# Designing a minibinder for a GIY-YIG domain-containing protein

The target is a GIY-YIG domain-containing protein: MKDAQTHKVCFSGGFLRRGFWLYVWEVKPPRGRKLYYVGRTGDSSSTNAQSPFNRMGQHLGYAENSCMLRRHLRDKHHIDPASCRFRLVAFGPVLPEAKTKKQHTERRNVVAALEKALAEAVGARHEVMNVVRSRQPLDQKLFARVRRAFAAEFPEVGG

The starting binder is: MTFDEAYDQAEEAIKKVQAKGHKVMVLIPSGEYVQVDDPQDVVDLGRNLPPDTLQVYVEIDGKLQIDEETKRAVMDLAKVVWNQ

All structures and binding outcomes here are computer predictions, not measurements.

## L49Y

Q: Binder Leu49, in a loop, rests against target Asn65. If we make L49Y, do we lose predicted affinity?

A: No, predicted affinity is about the same, and the starting design remains the running best. Tyr49 also lies against Asn65, so the ring seems to fit without adding anything useful.

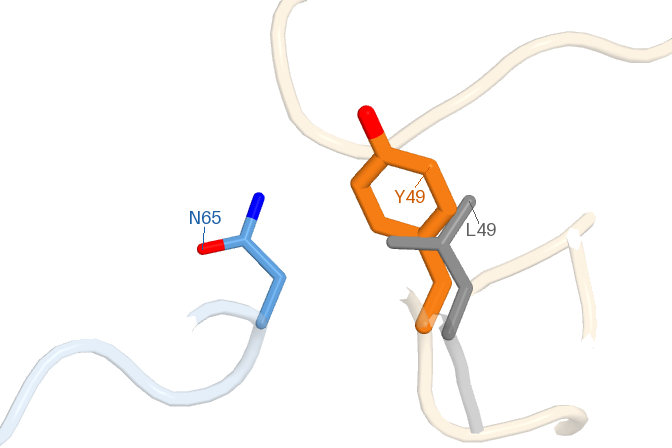
L49Y, with the old side chain in gray, the new one in orange and target Asn65 in blue. These views use one predicted model apiece and draw its polar contacts as dashes; the discussion ignores those that don't recur across predictions.

## R47W/P50G

Q: Binder Arg47, in helix 2, forms salt bridges with target Asp43 and Glu115, despite the nearby positive charge of target Arg40. The binder's loop residue Pro50 touches target Asn65. Is predicted binding stronger or weaker with R47W/P50G?

A: Much weaker in the model. Trp47 meets target Tyr37 and Asn130 instead, and Gly50 makes no lasting contact. Lost charge pairing and a more flexible loop could both contribute.

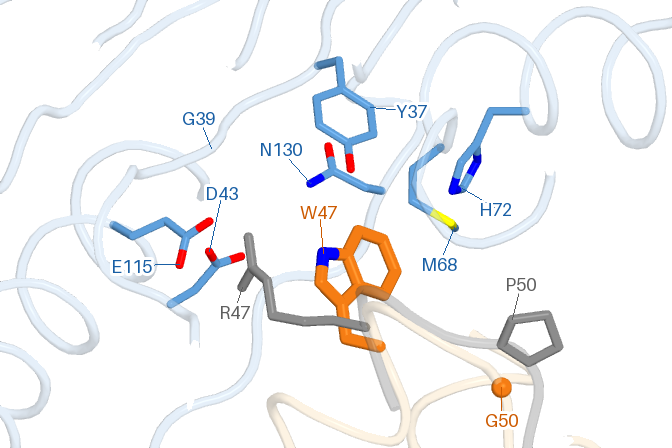
R47W/P50G, with target residues including Tyr37, Asp43, Glu115 and Asn130.

## D4W/R47I

Q: Binder Asp4, in helix 1, pairs with target Arg135, while binder Arg47 pairs with target Asp43 and Glu115. Could D4W/R47I boost binding?

A: No, it is predicted to reduce binding. Trp4 lies against target Ser134 and Arg135, and Ile47 against target Met68. The binder shifts, and its Phe3 and Tyr7 lose contact with Arg135. Nonpolar contacts apparently fail to make up for the salt bridges.

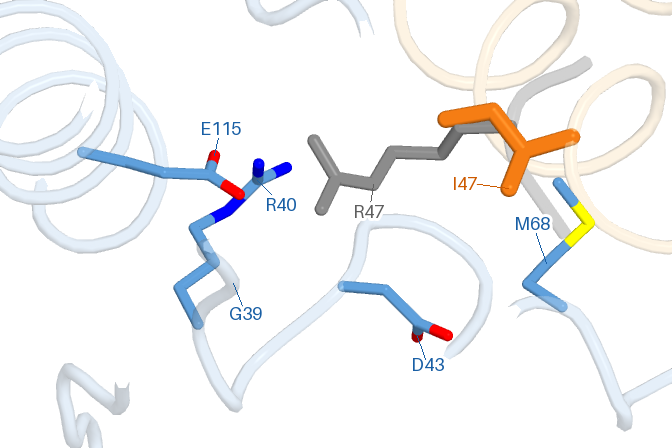
R47I, with target residues including Arg40, Asp43, Met68 and Glu115.

## F3W

Q: Binder Phe3, in helix 1, sits against target Arg133 and Arg135. Does F3W affect binding?

A: It seems to: predicted binding improves, and this variant becomes the running best. Trp3 keeps those neighbours and adds target Ser134, although binder Trp82 loses touch with target Met68. The larger ring probably covers this target loop more fully, and its broad aromatic face suits arginine side chains.

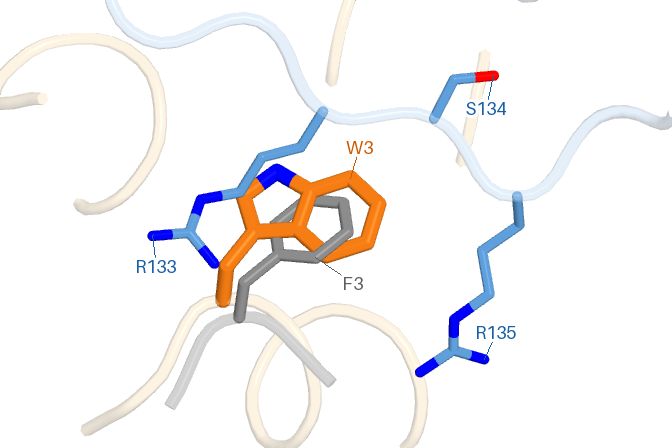
F3W, with target Arg133, Ser134 and Arg135.

## D8Q/D37Y

Q: Binder Asp8, in helix 1, and Asp37, in a loop, form salt bridges with target Arg135 and Lys101, respectively. If we make D8Q/D37Y, do we lose affinity?

A: Yes, predicted affinity falls sharply. Gln8 has no stable partner, and Tyr37 merely leans on Lys101. Some packing is gained elsewhere, but it apparently cannot offset removing acids that face positive target residues.

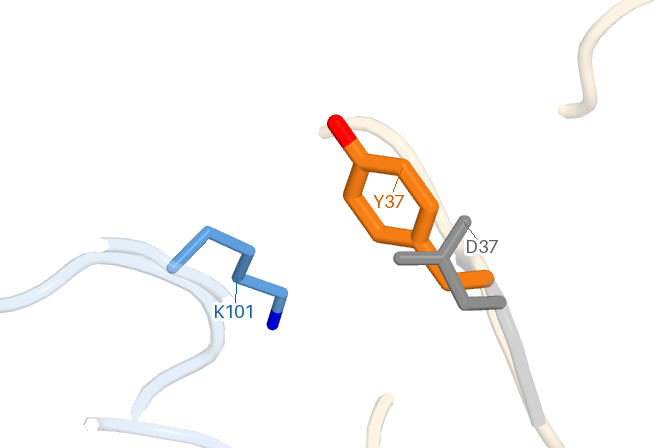
D37Y, with target Lys101.

## W3N/V34I

Q: Binder Trp3 covers target Arg133, Ser134 and Arg135, and binder Val34, in strand 2, touches target Ser45. Which word fits the predicted binding of W3N/V34I: stronger or weaker?

A: Weaker, by a wide margin in the model. Asn3 reaches only Arg133, Ile34 just grazes the Ser45 loop, and binder Arg47 loses its salt bridge to target Asp43. New hydrogen bonds to target Ser44 do not compensate. Losing the large ring probably matters, though either replacement could contribute.

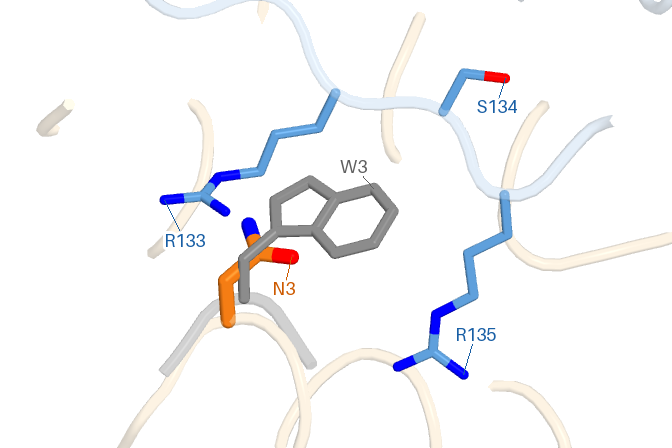
W3N, with target Arg133, Ser134 and Arg135.

## Q40D/Q84M

Q: Binder Gln40, in helix 2, lies against target Arg108. The binder's terminal Gln84 touches target Val131, and its backbone hydrogen-bonds to target Lys76. Could Q40D/Q84M strengthen binding?

A: Yes, predicted binding rises, and both replacements join the running best. Asp40 hydrogen-bonds to target Gln136 and, through its backbone, to Arg108. Met84 touches target Val131 and Arg133, its backbone now bonding to target His72. Binder Asp41 also gains a salt bridge to target Lys101. Extra negative charge near Arg108 and better terminal packing are both plausible causes.

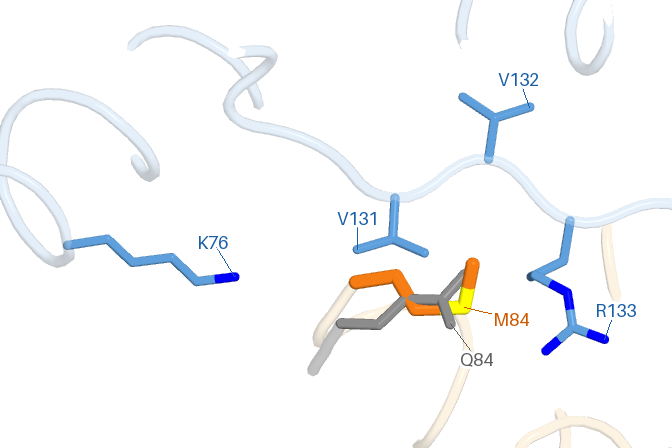
Q84M, with target Lys76, Val131, Val132 and Arg133.

## Y7F/R47N

Q: Binder Tyr7, in helix 1, rests on target Arg135, and binder Arg47 bridges target Asp43 and Glu115. Tell me whether Y7F/R47N affects binding.

A: It seems to: predicted binding weakens. Phe7 still rests on Arg135, but Asn47 only brushes target Met68, and binder Asp40, Pro50 and Asn83 lose contacts. The short, neutral asparagine is the likelier cause, since it cannot form arginine's salt bridges.

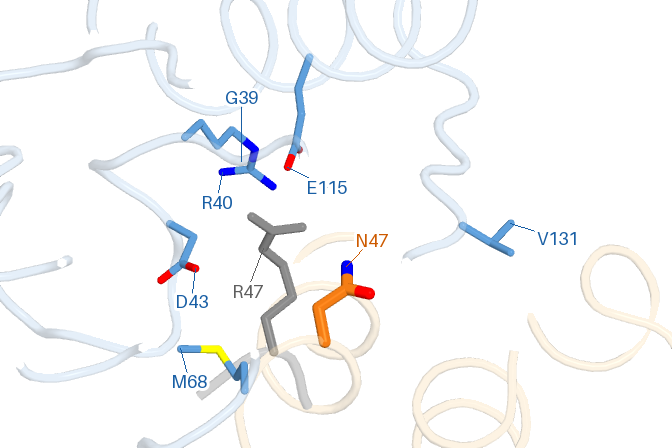
R47N, with target residues including Arg40, Asp43, Met68 and Glu115.

## D44L/P50V

Q: Binder Asp44, in helix 2, pairs with target Arg40 and Arg108, while binder Pro50 touches target Asn65. Does making D44L/P50V cost affinity?

A: No, predicted affinity is roughly kept, and the running best is unchanged. Leu44 nestles against target Asp43, Ser44, Ser45 and Arg108. Val50 touches target Glu64 and bonds to Asn65 through its backbone, while binder Asn48 gains hydrogen bonds to target Ser66. These gains may balance the salt bridges lost at binder positions 37, 38 and 44.

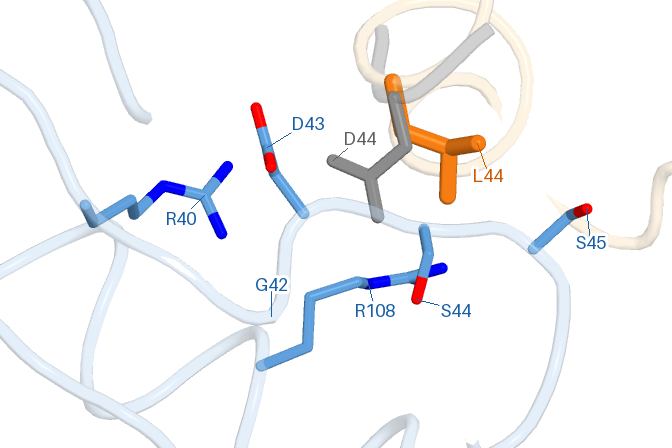
D44L, with target residues including Arg40, Asp43, Ser44, Ser45 and Arg108.

## L77K/M84E

Q: Binder Leu77, in helix 3, has no lasting target contact, and binder Met84 lies against target Val131 and Arg133. Is L77K/M84E predicted to bind more strongly or more weakly?

A: More strongly in the model, so it becomes the running best. Glu84 keeps that packing, adds a salt bridge to Arg133 and returns its backbone bond to target Lys76, while binder Asp4 gives up a bridge to Arg133. Lys77 has no steady partner, so glutamate is the likelier contributor, though neither replacement is tried alone.

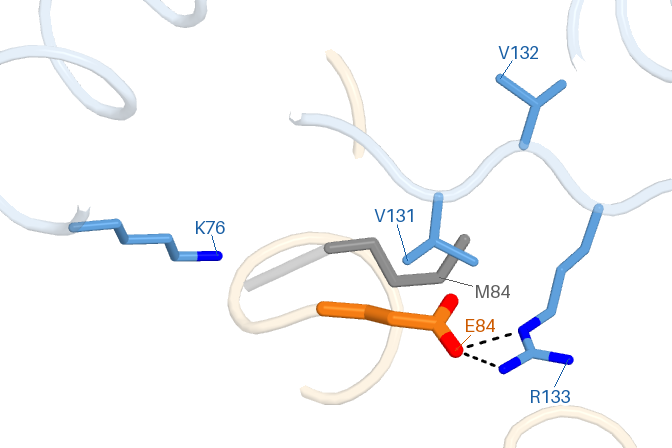
M84E, with target Lys76, Val131, Val132 and Arg133.

## Y7S/D41R

Q: Binder Tyr7 contacts target Arg135, and binder Asp41, in helix 2, pairs with target Lys101 and Arg108. Could Y7S/D41R boost binding?

A: No, predicted binding drops steeply. The binder cannot be placed reliably on the target, so its new contacts are unknown. Arg41 would plausibly repel the positive residues that aspartate attracts, and serine lacks a ring to lay against Arg135.

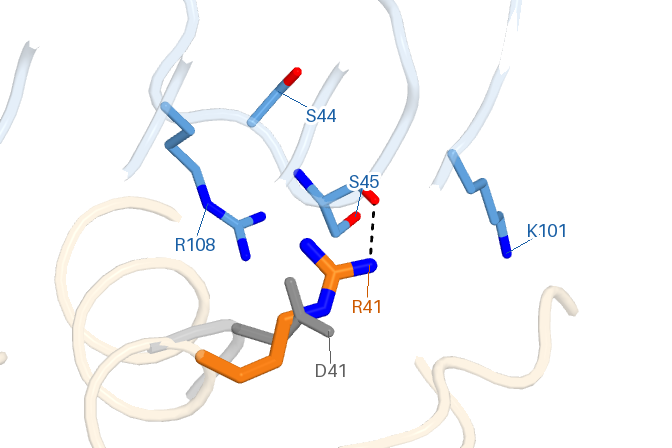
D41R, with target Ser44, Ser45, Lys101 and Arg108.

## W3I/P50K

Q: Binder Trp3 spans target Arg133 to Arg135, and binder Pro50 meets target Asn65. Does W3I/P50K change binding?

A: It seems to: predicted binding weakens greatly. Ile3 touches only Arg133, and binder Arg47 loses its packing against target Arg40. Lys50 stays against Asn65 and adds a bond between their backbones. Reduced coverage at position 3 is a likely cause, although losing proline's rigidity may also count.

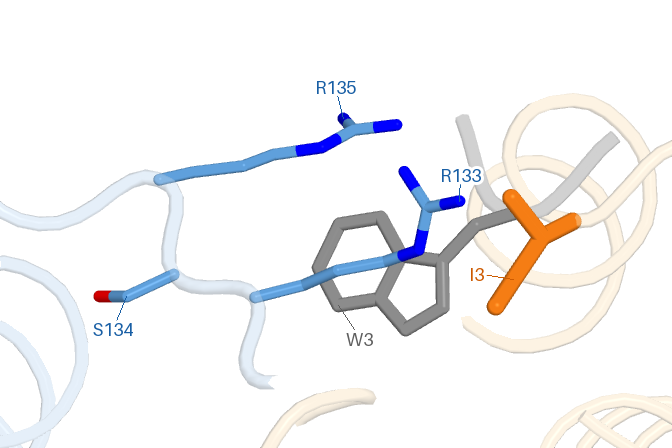
W3I, with target Arg133, Ser134 and Arg135.

## L45K/R47K

Q: In the binder's helix 2, Leu45 grazes target Ser45, and Arg47 pairs with target Asp43 and Glu115. If we make L45K/R47K, do we lose affinity?

A: Yes, predicted affinity falls a long way. Lys45 finds no steady partner, Lys47 only skims target Asn65, and binder Asp40, Asp44 and Asn48 lose polar contacts. Positive charge alone may not substitute for arginine's reach and forked tip. Lys45 could also unsettle the helix.

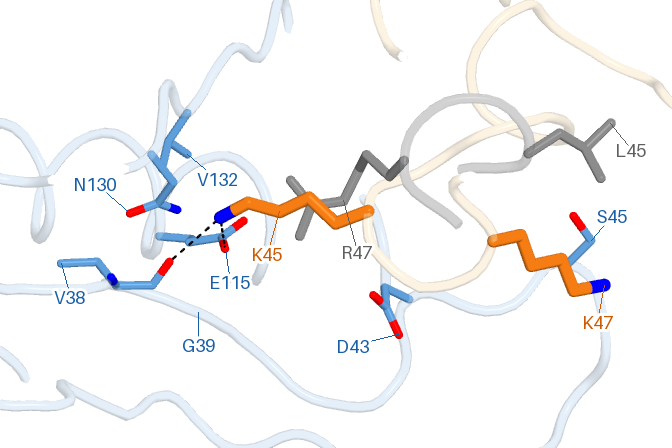
L45K/R47K, with the old binder overlaid on the new pose and target residues including Asp43, Ser45 and Glu115.

## W3F/E84F

Q: Binder Trp3 covers target Arg133 to Arg135, while binder Glu84 pairs with Arg133 and bonds through its backbone to target Lys76. Pick the word for the predicted binding of W3F/E84F: stronger or weaker?

A: Weaker, the model predicts. Phe3 misses Arg135, and binder Asp4 loses its backbone bond to that residue. Phe84 still touches target Val131 and Arg133 but lacks glutamate's polar links. Both replacements probably loosen the hold on the same target loop.

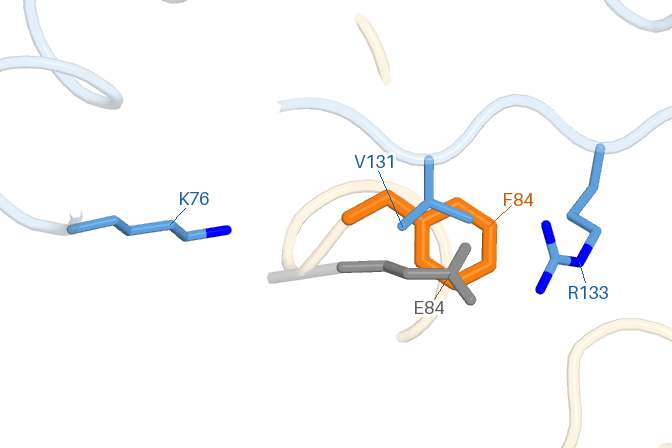
E84F, with target Lys76, Val131 and Arg133.

## D4E

Q: Binder Asp4 holds target Arg135 by a salt bridge and a backbone hydrogen bond. Could D4E improve binding?

A: No, predicted binding stays about level, and the running best keeps Asp4. The longer Glu4 retains the backbone bond but not the salt bridge, suggesting that this particular bridge is dispensable when the negative charge remains.

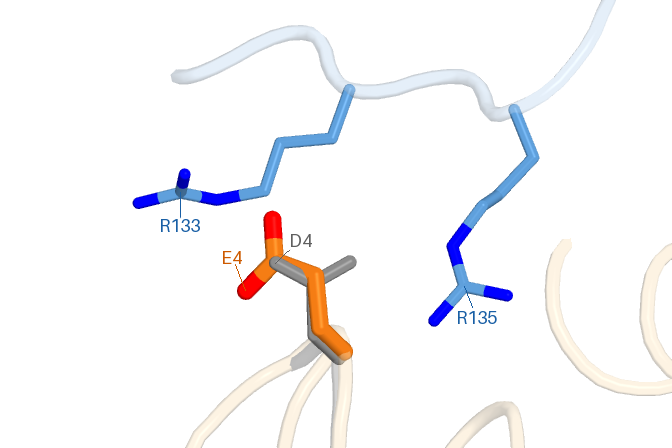
D4E, with target Arg133 and Arg135.

## N83W/E84Y

Q: Binder Asn83, ending helix 3, and Glu84 both bond to target Lys76 through their backbones, and Glu84 also pairs with target Arg133. Tell me whether N83W/E84Y affects binding.

A: It seems to: predicted binding declines. Trp83 keeps its bond but adds no contact. Tyr84 lies against target Val131 and Arg133 and bonds backbone to backbone with Val131, but loses the salt bridge and the link to Lys76. Aromatic bulk again seems a poor exchange for the terminal glutamate.

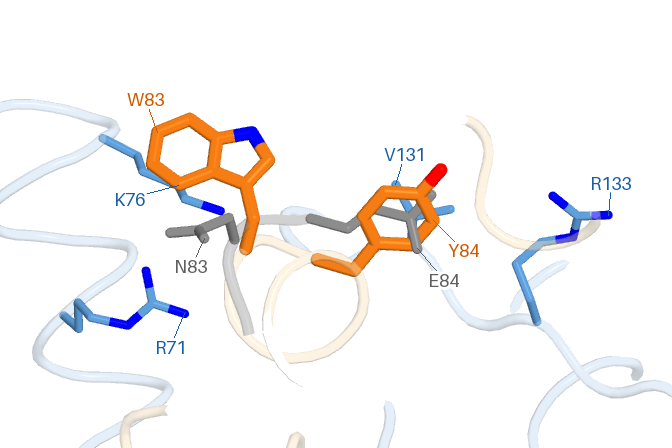
N83W/E84Y, with target Arg71, Lys76, Val131 and Arg133.

## R47H/L49I

Q: Binder Arg47 bridges target Asp43 and Glu115, and binder Leu49 now only brushes target Asn65. Does making R47H/L49I cost affinity?

A: Yes, predicted affinity falls heavily. Ile49 settles against Asn65, but His47 scarcely reaches target Met68, and binder Asp40 and Asn48 lose hydrogen bonds. Histidine, shorter and mostly neutral, probably cannot hold the target's acids as arginine does.

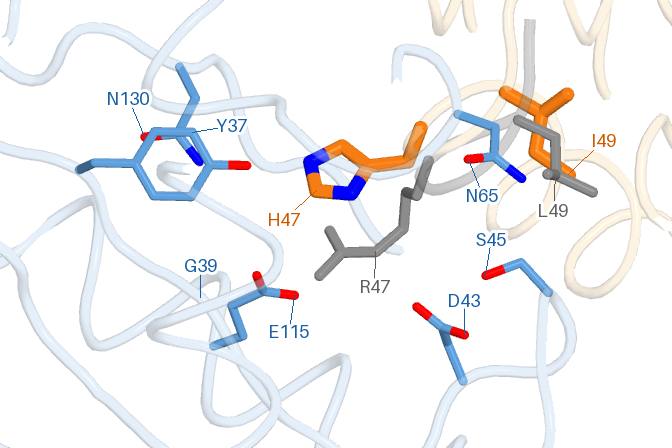
R47H/L49I, with target residues including Asp43, Asn65 and Glu115.

## What this target wants from a binder

The overall best design carries F3W/Q40D/L77K/Q84E, has a confidently modelled interface and is predicted to bind far better than the start.

Its sequence is: MTWDEAYDQAEEAIKKVQAKGHKVMVLIPSGEYVQVDDPDDVVDLGRNLPPDTLQVYVEIDGKLQIDEETKRAVMDKAKVVWNE

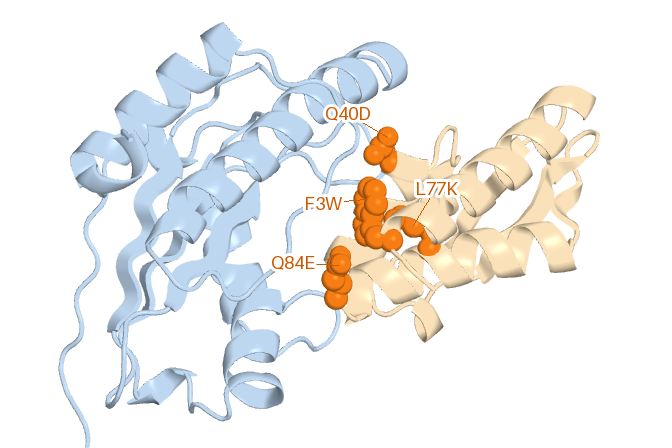
The final complex, with the target in pale blue, the binder in pale orange and side chains that differ from the start as orange spheres.

The predictions favor acidic binder residues facing the target's positive ones: Asp4 and Asp8 at Arg135, Asp37 and Asp41 at Lys101, Asp38, Asp40, Asp41 and Asp44 around Arg108, and Glu84 at Arg133. They also favor tryptophan at binder position 3 to cover target Arg133 to Arg135, the only gain traced to a single replacement. At binder position 47 they favor arginine, which reaches target Asp43 and Glu115. Every variant that replaces it fares worse, though each also carries another replacement.

The predictions argue against shrinking binder residue 3, replacing Arg47, neutralizing Asp8 and Asp37 together, or putting an aromatic ring at position 84. Reversing the charge at position 41 while removing the ring at position 7 is also strongly disfavored. L49Y, D4E and D44L/P50V are tolerated but bring no predicted gain.